# A nanobody against a BED-type domain-containing protein

The binder covers a patch where helical residues lie beside strands and loops on a BED-type domain-containing protein from *Dreissena polymorpha*. All structures and binding outcomes here are computed, and none has been measured.

Target: MKFLPVGYNTQDLEKQAKNKWRWQWLSECDSKGMKWTDWLKKIDVCGVAYCTFCGKTINYKSNGKKALKLHCEDGNHQKIANVVKTNSVSSILAI

Starting nanobody: QVQLVESGGGVVQAGGSLRLSCAASGSDSEIPLMAWYRQAPGNVRRLVAAIVILGGYTNYEDSVRGRFTISRDNAENTVSLQMNSLKPEDTAIYYCNVYYRRSGSSPILDSWGQGTQVTVSS

The predicted pose of the binder on its target:
């Protein structure tokens, strides 16, 4: 897979996508203030993005932006985001 | 089960430099994040630096920003912490931490190294 640069013209790539990629989605923040642009990348696959924090693809074909929002609020994603955003001692010391 | 080995700790005078290394081994797991934490005597373990392996996003504790650099070694699953302009307050046990996934939709798990002592004398 290849990460597409911000502003890349995705029209041909996304012709068959029900929900098309929008570069404006990178301007979002999650509920904790982490910018989507810090973890969200568009790849050269129709209807699919990539989360660099979780190391996995996100399929937004059916639900568009909502799929990305659900992903970033997921516990696994937030676990990684908390480490890279703030000084965290919580999960290890709570044991 | 990902296993971690830290190296590079030691004793150094204030103003000096050290380079810590952390090697991850033991499985074909995907590793999205590696980090360094430190713990001084009587204190809680705190994040020093973190790197997202793909994409290279980094974060640093404010007290080390500009002095420490976390980086990925091209020799795979190895992360280094370059520590410059060391101060006595940097004295601590430094722990490598990795977040990993065994396969596609598996939960994110984490693992810790045994720790390496860094002592900065004035």
């Amino acid at each position: 897979m290849k990460f597409l640069p911000v502003g890349y013209n995705t029209q041909d790539l996304e012709k068959q996508a029900k929900n098309k990629w929008r570069w404006q989605w990178l301007s979002e923040c999650d509920s904790k203030g982490m910018k989507w642009t810090d973890w969200l990348k568009k790849i050269d696959v129709c209807g699919v993005a990539y989360c660099t924090f979780c190391g996995k693809t996100i399929n937004y074909k059916s639900n568009g932006k909502k799929a990305l929002k659900l992903h970033c609020e997921d516990g696994n994603h937030q676990k990684i985001a908390n480490v890279v955003k703030t000084n965290s001692v919580s999960s290890i010391l709570a044991i | 089960q990902v296993q971690l080995v830290e190296s590079g700790g030691g004793v150094v005078q204030a103003g000096g430099s050290l380079r810590l290394s952390c090697a991850a081994s033991g499985s074909d797991s995907e590793i999205p994040l590696m980090a360094w934490y430190r713990q001084a005597p009587g204190n809680v373990r705190r994040l020093v630096a973190a790197i997202v392996i793909l994409g290279g996003y980094t974060n640093y504790e404010d007290s080390v920003r500009g002095r420490f650099t976390i980086s990925r070694d091209n020799a795979e699953n190895t992360v280094s912490l370059q520590m410059n302009s060391l101060k006595p307050e940097d004295t601590a046990i430094y722990y490598c931490n990795v977040y990993y996934r065994r396969s596609g939709s598996s939960p994110i798990l984490d693992s810790w190294g045994q720790g390496t002592q860094v002592t900065v004398s004035s």

Numbering runs sequentially along each chain, without an antibody scheme. Initially, CDR1 and CDR3 meet target Cys54 and the helix bearing Asn76, Lys79, Ile80 and Val83, while CDR2 reaches Asp38, Phe53 and Val84. Each step makes substitutions in the working design, the best binder so far, and is compared with it.

## 1. Binder positions 33 and 99

Phenylalanine in place of Leu33 (CDR1), with arginine in place of Tyr99 (CDR3), is a large predicted setback. Both original residues rest on target Ile80 and Val83, and Tyr99 also meets Lys79. The variant cannot be placed reliably on the target, so neither substitution can be singled out.

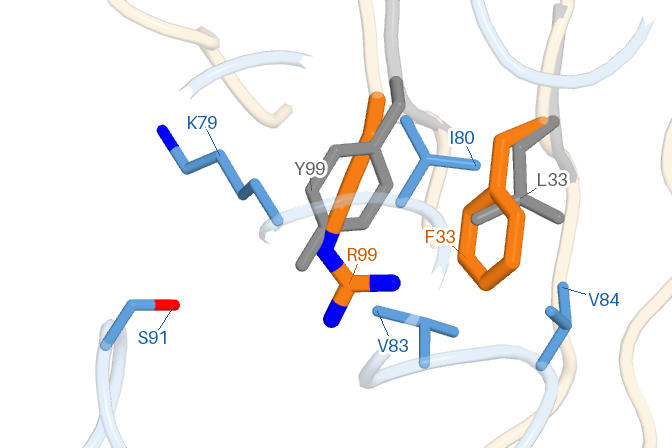
Phe33 and Arg99, overlaid on the earlier pose near target Lys79, Ile80 and Val83, with old side chains gray, new ones orange and target residues blue. The close-ups each come from a single predicted structure, whose polar contacts are dashed; the text counts only contacts that most of the models share.

## 2. Binder positions 32 and 108

With tryptophan in place of Pro32 (CDR1) and glutamate in place of Ile108 (CDR3), predicted binding deteriorates. Trp32 leaves target Cys54 for Ile80 and a hydrogen bond to Phe53's backbone. Glu108 still touches target Asn76 but loses the backbone hydrogen bonds to Asn76 and Lys79. Either substitution could be responsible.

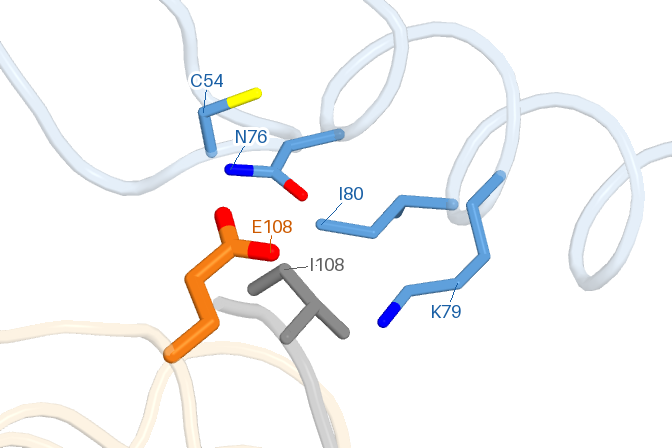
Glutamate in place of Ile108, near target Asn76 and Lys79.

## 3. Binder position 32

Leucine in place of Pro32 gives a large predicted affinity gain. Leucine keeps the contact with target Cys54, and binder Ile108 now also reaches target Ile80. A longer, more flexible nonpolar residue may help the two loops settle together. Leu32 joins the working design.

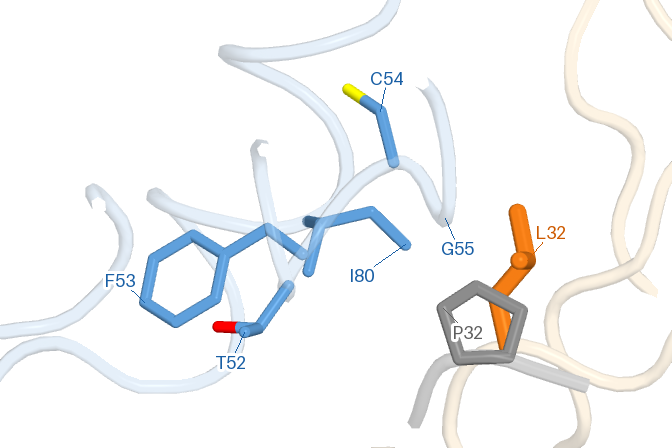
Leucine in place of Pro32, near target Cys54 and Ile80.

## 4. Binder position 33

Introducing tyrosine in place of Leu33 is expected to lower binding sharply. The ring keeps target Val83 but trades Ile80 for Val84. Binder Leu47, in the framework, loses target Val83, and hydrogen bonds from binder Asn59 and Ile108 disappear. Tyrosine seems too bulky for this nonpolar spot.

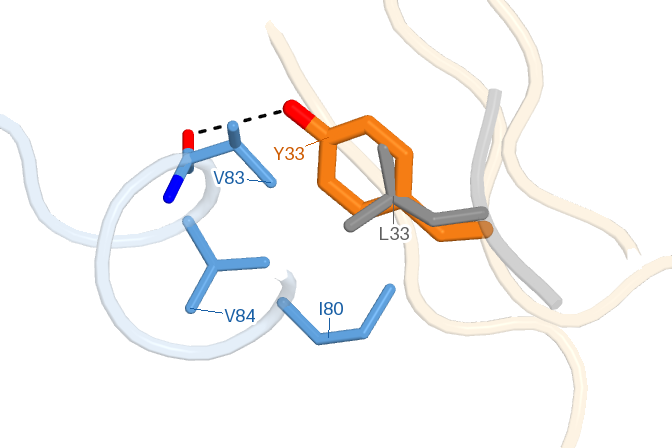
Tyrosine in place of Leu33, near target Ile80, Val83 and Val84.

## 5. Binder position 108

With alanine in place of Ile108, the binder likely ranks far below the working design. Isoleucine lies against target Cys54, Asn76, Lys79 and Ile80, and its backbone hydrogen-bonds to Asn76 and Lys79. Alanine only grazes Lys79 and Ile80, suggesting that a methyl group cannot hold the loop in place.

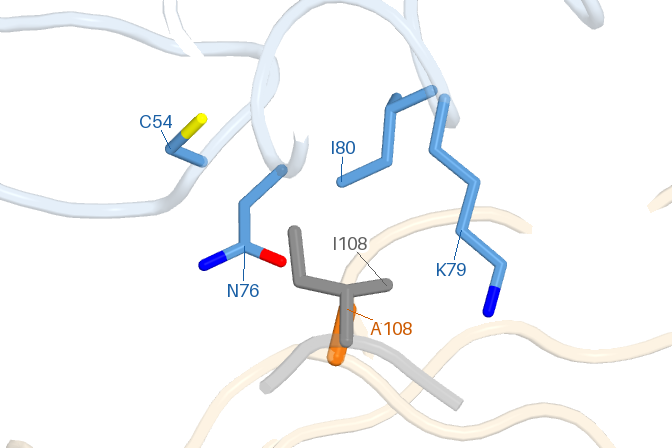
Alanine in place of Ile108, near target Cys54, Asn76, Lys79 and Ile80.

## 6. Binder position 57

Serine in place of Tyr57 (CDR2) is a neutral change in the prediction. The ring's contacts with target Asp38, Phe53 and Val84 give way to a hydrogen bond to Asp38's backbone, which may compensate. The working design keeps tyrosine.

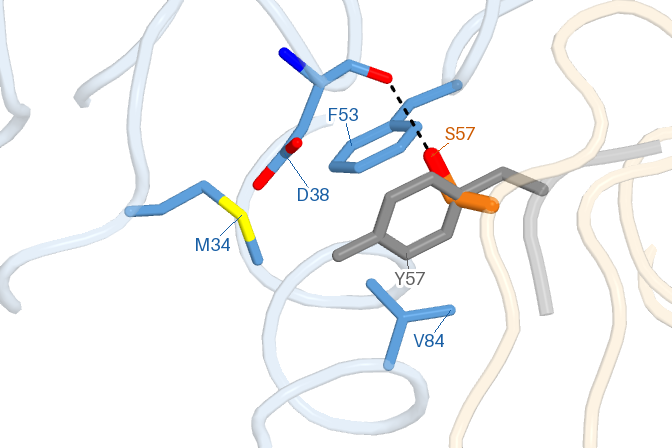
Serine in place of Tyr57, near target Asp38, Phe53 and Val84.

## 7. Binder position 107

After aspartate goes in place of Pro107 (CDR3), modelled binding improves. Both residues merely brush target Asn76, but binder Ser106 gains a backbone hydrogen bond to it, and binder Leu54 meets target Thr52. Removing proline's constraint may let the loop adjust. Asp107 is carried forward.

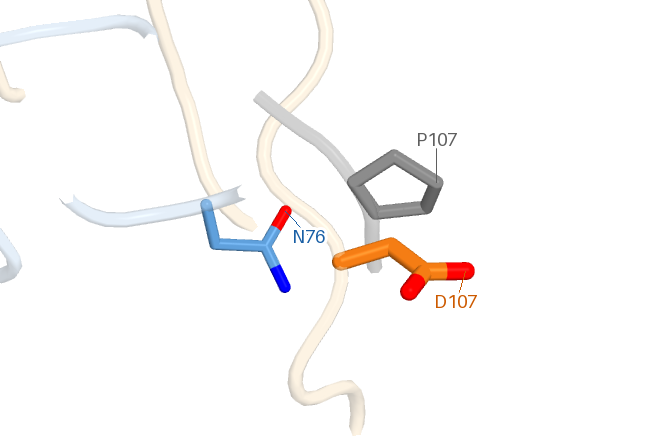
Aspartate in place of Pro107, near target Asn76.

## 8. Binder position 109

Glutamate in place of Leu109 (CDR3) leaves predicted affinity at parity. Neither residue makes lasting contact with the target, which probably explains why a charge is tolerated. Leu109 stays.

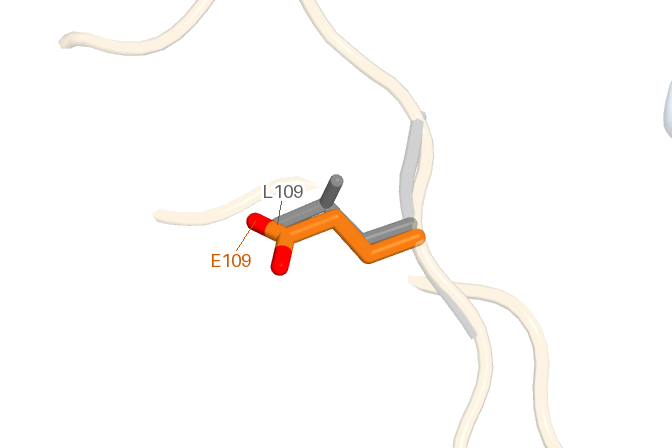
Glutamate in place of Leu109, with no target residue close enough to draw.

## 9. Binder position 99

Introducing asparagine in place of Tyr99 is predicted to lower binding. Tyrosine spans target Lys79, Ile80 and Val83, whereas asparagine reaches only Ile80. Binder Ile108 also loses its hydrogen bond to Lys79. A new salt bridge between binder Asp110 and that lysine apparently cannot make up for these losses.

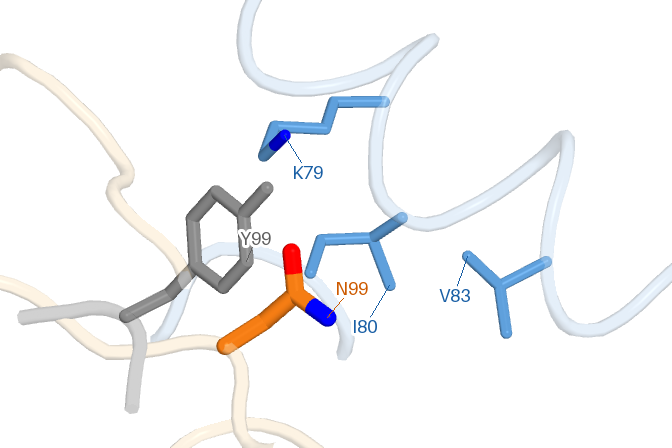
Asparagine in place of Tyr99, near target Lys79, Ile80 and Val83.

## 10. Binder position 108

With glycine in place of Ile108, the binder likely ranks below the working design. Only the backbone hydrogen bond to target Asn76 survives at this position. Binder Leu32 shifts from target Cys54 to Ile80, and binder Tyr99 from Val83 to Asn76, as though closing the gap left by the missing side chain.

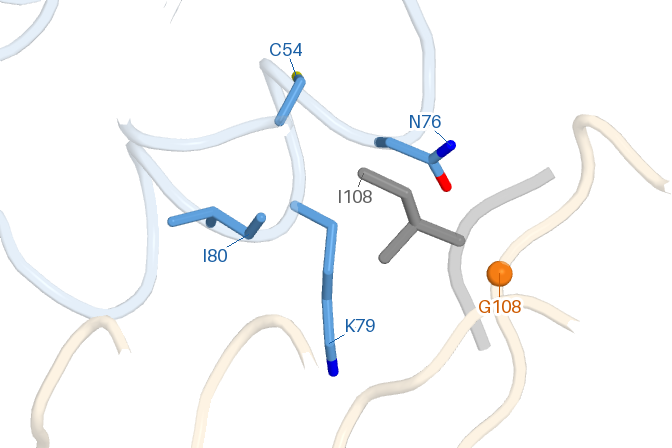
Glycine in place of Ile108, near target Cys54, Asn76, Lys79 and Ile80.

## 11. Binder positions 33 and 57

Valine in place of Leu33, with phenylalanine in place of Tyr57, is a predicted setback. Val33 keeps target Ile80 but swaps Val83 for Val84, and binder Leu47 also loses Val83. Phe57 retains the ring's contacts but lacks the hydroxyl to hydrogen-bond with target Asp38. The two effects cannot be separated.

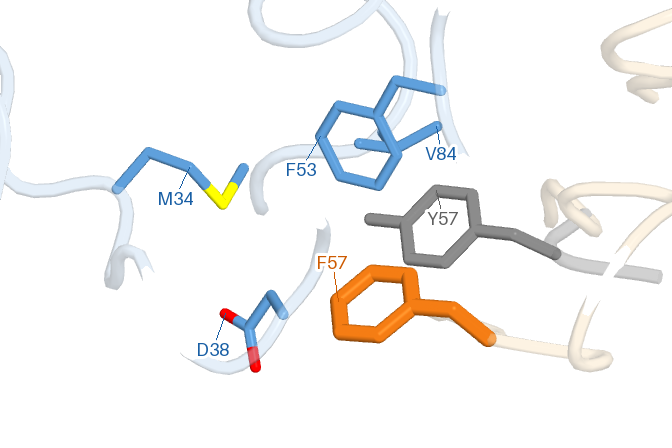
Phenylalanine in place of Tyr57, near target Asp38, Phe53 and Val84.

## 12. Binder position 108

With tyrosine in place of Ile108, computed binding deteriorates greatly. Tyrosine touches target Cys54 and Asn76 and hydrogen-bonds to Cys54's backbone, but loses Lys79, Ile80 and both of isoleucine's backbone hydrogen bonds. Since smaller residues also fare poorly, the site appears to select for shape.

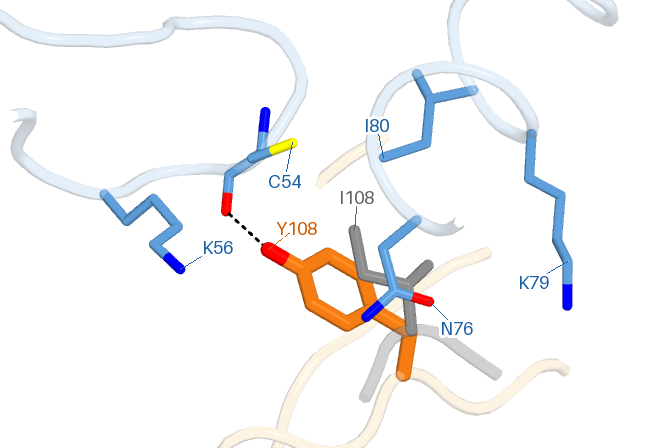
Tyrosine in place of Ile108, near target Cys54, Asn76, Lys79 and Ile80.

## 13. Binder positions 55 and 57

Serine in place of Gly55 (CDR2), with leucine in place of Tyr57, gives a predicted affinity gain. Ser55 touches target Thr52, where glycine has no stable contact. Leu57 covers target Asp38, Phe53 and Val84 without tyrosine's hydrogen bond to Asp38. Both enter the working design, and neither can be credited alone.

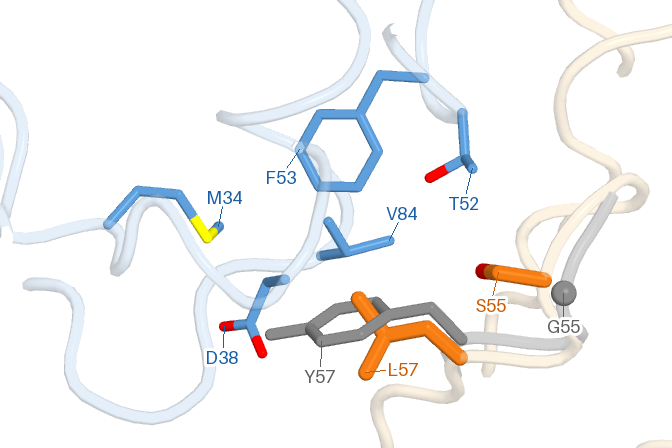
Serine in place of Gly55 and leucine in place of Tyr57, near target Asp38, Thr52, Phe53 and Val84.

## 14. Binder position 57

Introducing tryptophan in place of Leu57 is expected to lower binding. Of leucine's target partners, it keeps Val84 and loses Asp38 and Phe53. Binder Asn59 also loses its contact with Val84 and its hydrogen bond to Val83's backbone. The double ring may be too large to fit.

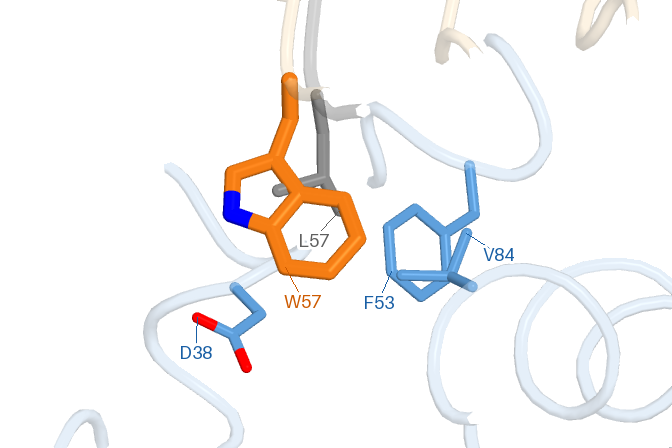
Tryptophan in place of Leu57, near target Asp38, Phe53 and Val84.

## 15. Binder position 33

With tyrosine in place of Leu33, the binder likely ranks far below the current working design. As in step 4, the ring trades target Ile80 for Val84. The pose shifts, with binder Leu57 leaving target Phe53 and binder Asn59 leaving Val83 and Val84. Crowding again seems plausible.

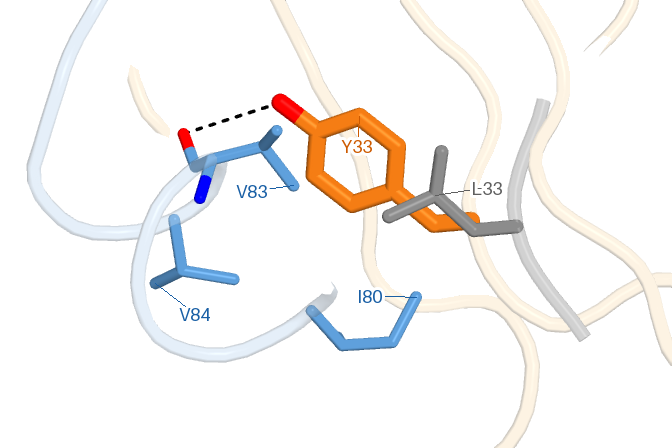
Tyrosine in place of Leu33, near target Ile80, Val83 and Val84.

## 16. Binder positions 50 and 59

Glutamate in place of Ala50, with leucine in place of Asn59, both in CDR2, is a predicted setback. Glu50 puts a charge against nonpolar target Val83, which alanine only skims. Leu59 keeps target Val84 and reaches Asn87 and Ser91, but cannot form asparagine's hydrogen bonds to the Val83 and Lys85 backbone. Either could account for the loss.

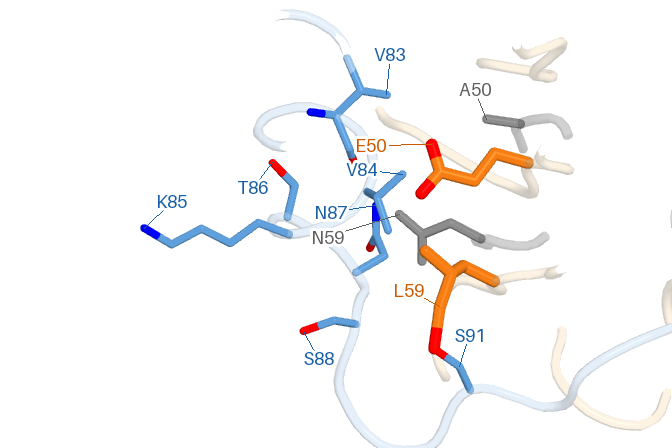
Glutamate in place of Ala50 and leucine in place of Asn59, near target Val83, Val84 and Lys85.

## 17. Binder position 54

With methionine in place of Leu54 (CDR2), modelled binding remains comparable. These similarly sized nonpolar side chains both rest on target Tyr50 and Thr52. Leu54 stays.

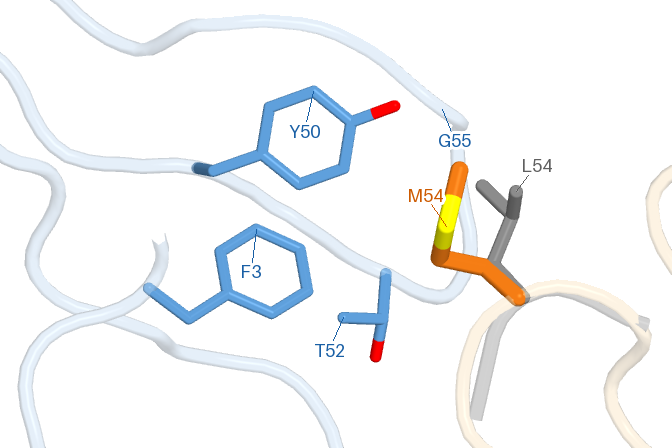
Methionine in place of Leu54, near target Tyr50 and Thr52.

## 18. Binder position 59

Arginine in place of Asn59 leaves predicted affinity at parity. It preserves the contact with target Val84 and the hydrogen bonds to the Val83 and Lys85 backbone, and also leans on Lys85. Donating those bonds may matter more than length or charge. Asn59 stays.

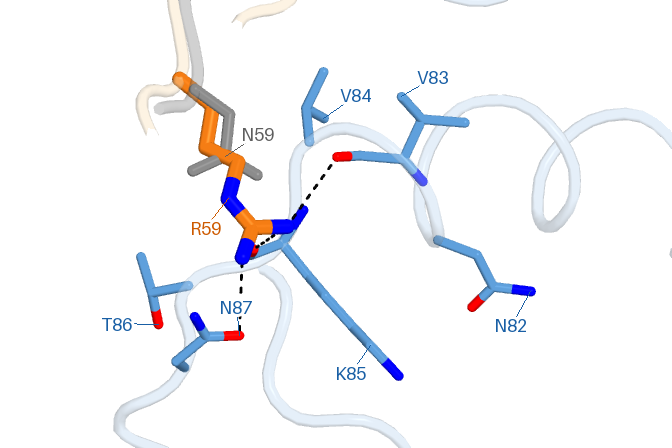
Arginine in place of Asn59, near target Val83, Val84 and Lys85.

## The final design

The best design overall comes from step 13 and carries Leu32, Ser55, Leu57 and Asp107. It is predicted to bind far better than the starting nanobody, with a confidently modelled interface.

Final nanobody: QVQLVESGGGVVQAGGSLRLSCAASGSDSEILLMAWYRQAPGNVRRLVAAIVILSGLTNYEDSVRGRFTISRDNAENTVSLQMNSLKPEDTAIYYCNVYYRRSGSSDILDSWGQGTQVTVSS

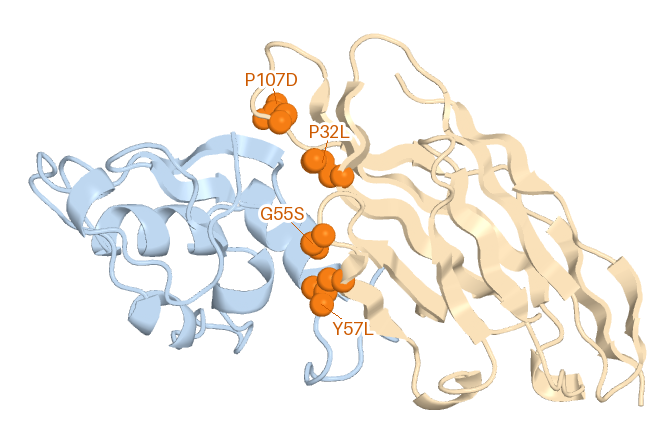
The final complex, with the target pale blue, the binder pale orange and side chains that differ from the start as orange spheres.

## What this target wants

The predictions favor close nonpolar packing on the target's Ile80 and Val83 and its nearby Cys54. Binder Leu32, Leu33, Tyr99 and Ile108 supply it: medium aliphatic side chains at 32, 33 and 108, and a broad ring at 99. The CDR3 backbone hydrogen-bonds to target Asn76 and Lys79, with aspartate preferred to proline at binder position 107.

In CDR2, they favor Ser55 and Leu57 as a pair over target Thr52, Phe53 and Val84. Leucine or methionine suits binder position 54, and a hydrogen-bond donor, asparagine or arginine, suits 59.

The substitutions they disfavor on their own are tyrosine at binder positions 33 or 108, alanine or glycine at 108, asparagine at 99 and tryptophan at 57. Several of these create new contacts while disturbing existing ones, so a substitution is best judged across the whole interface.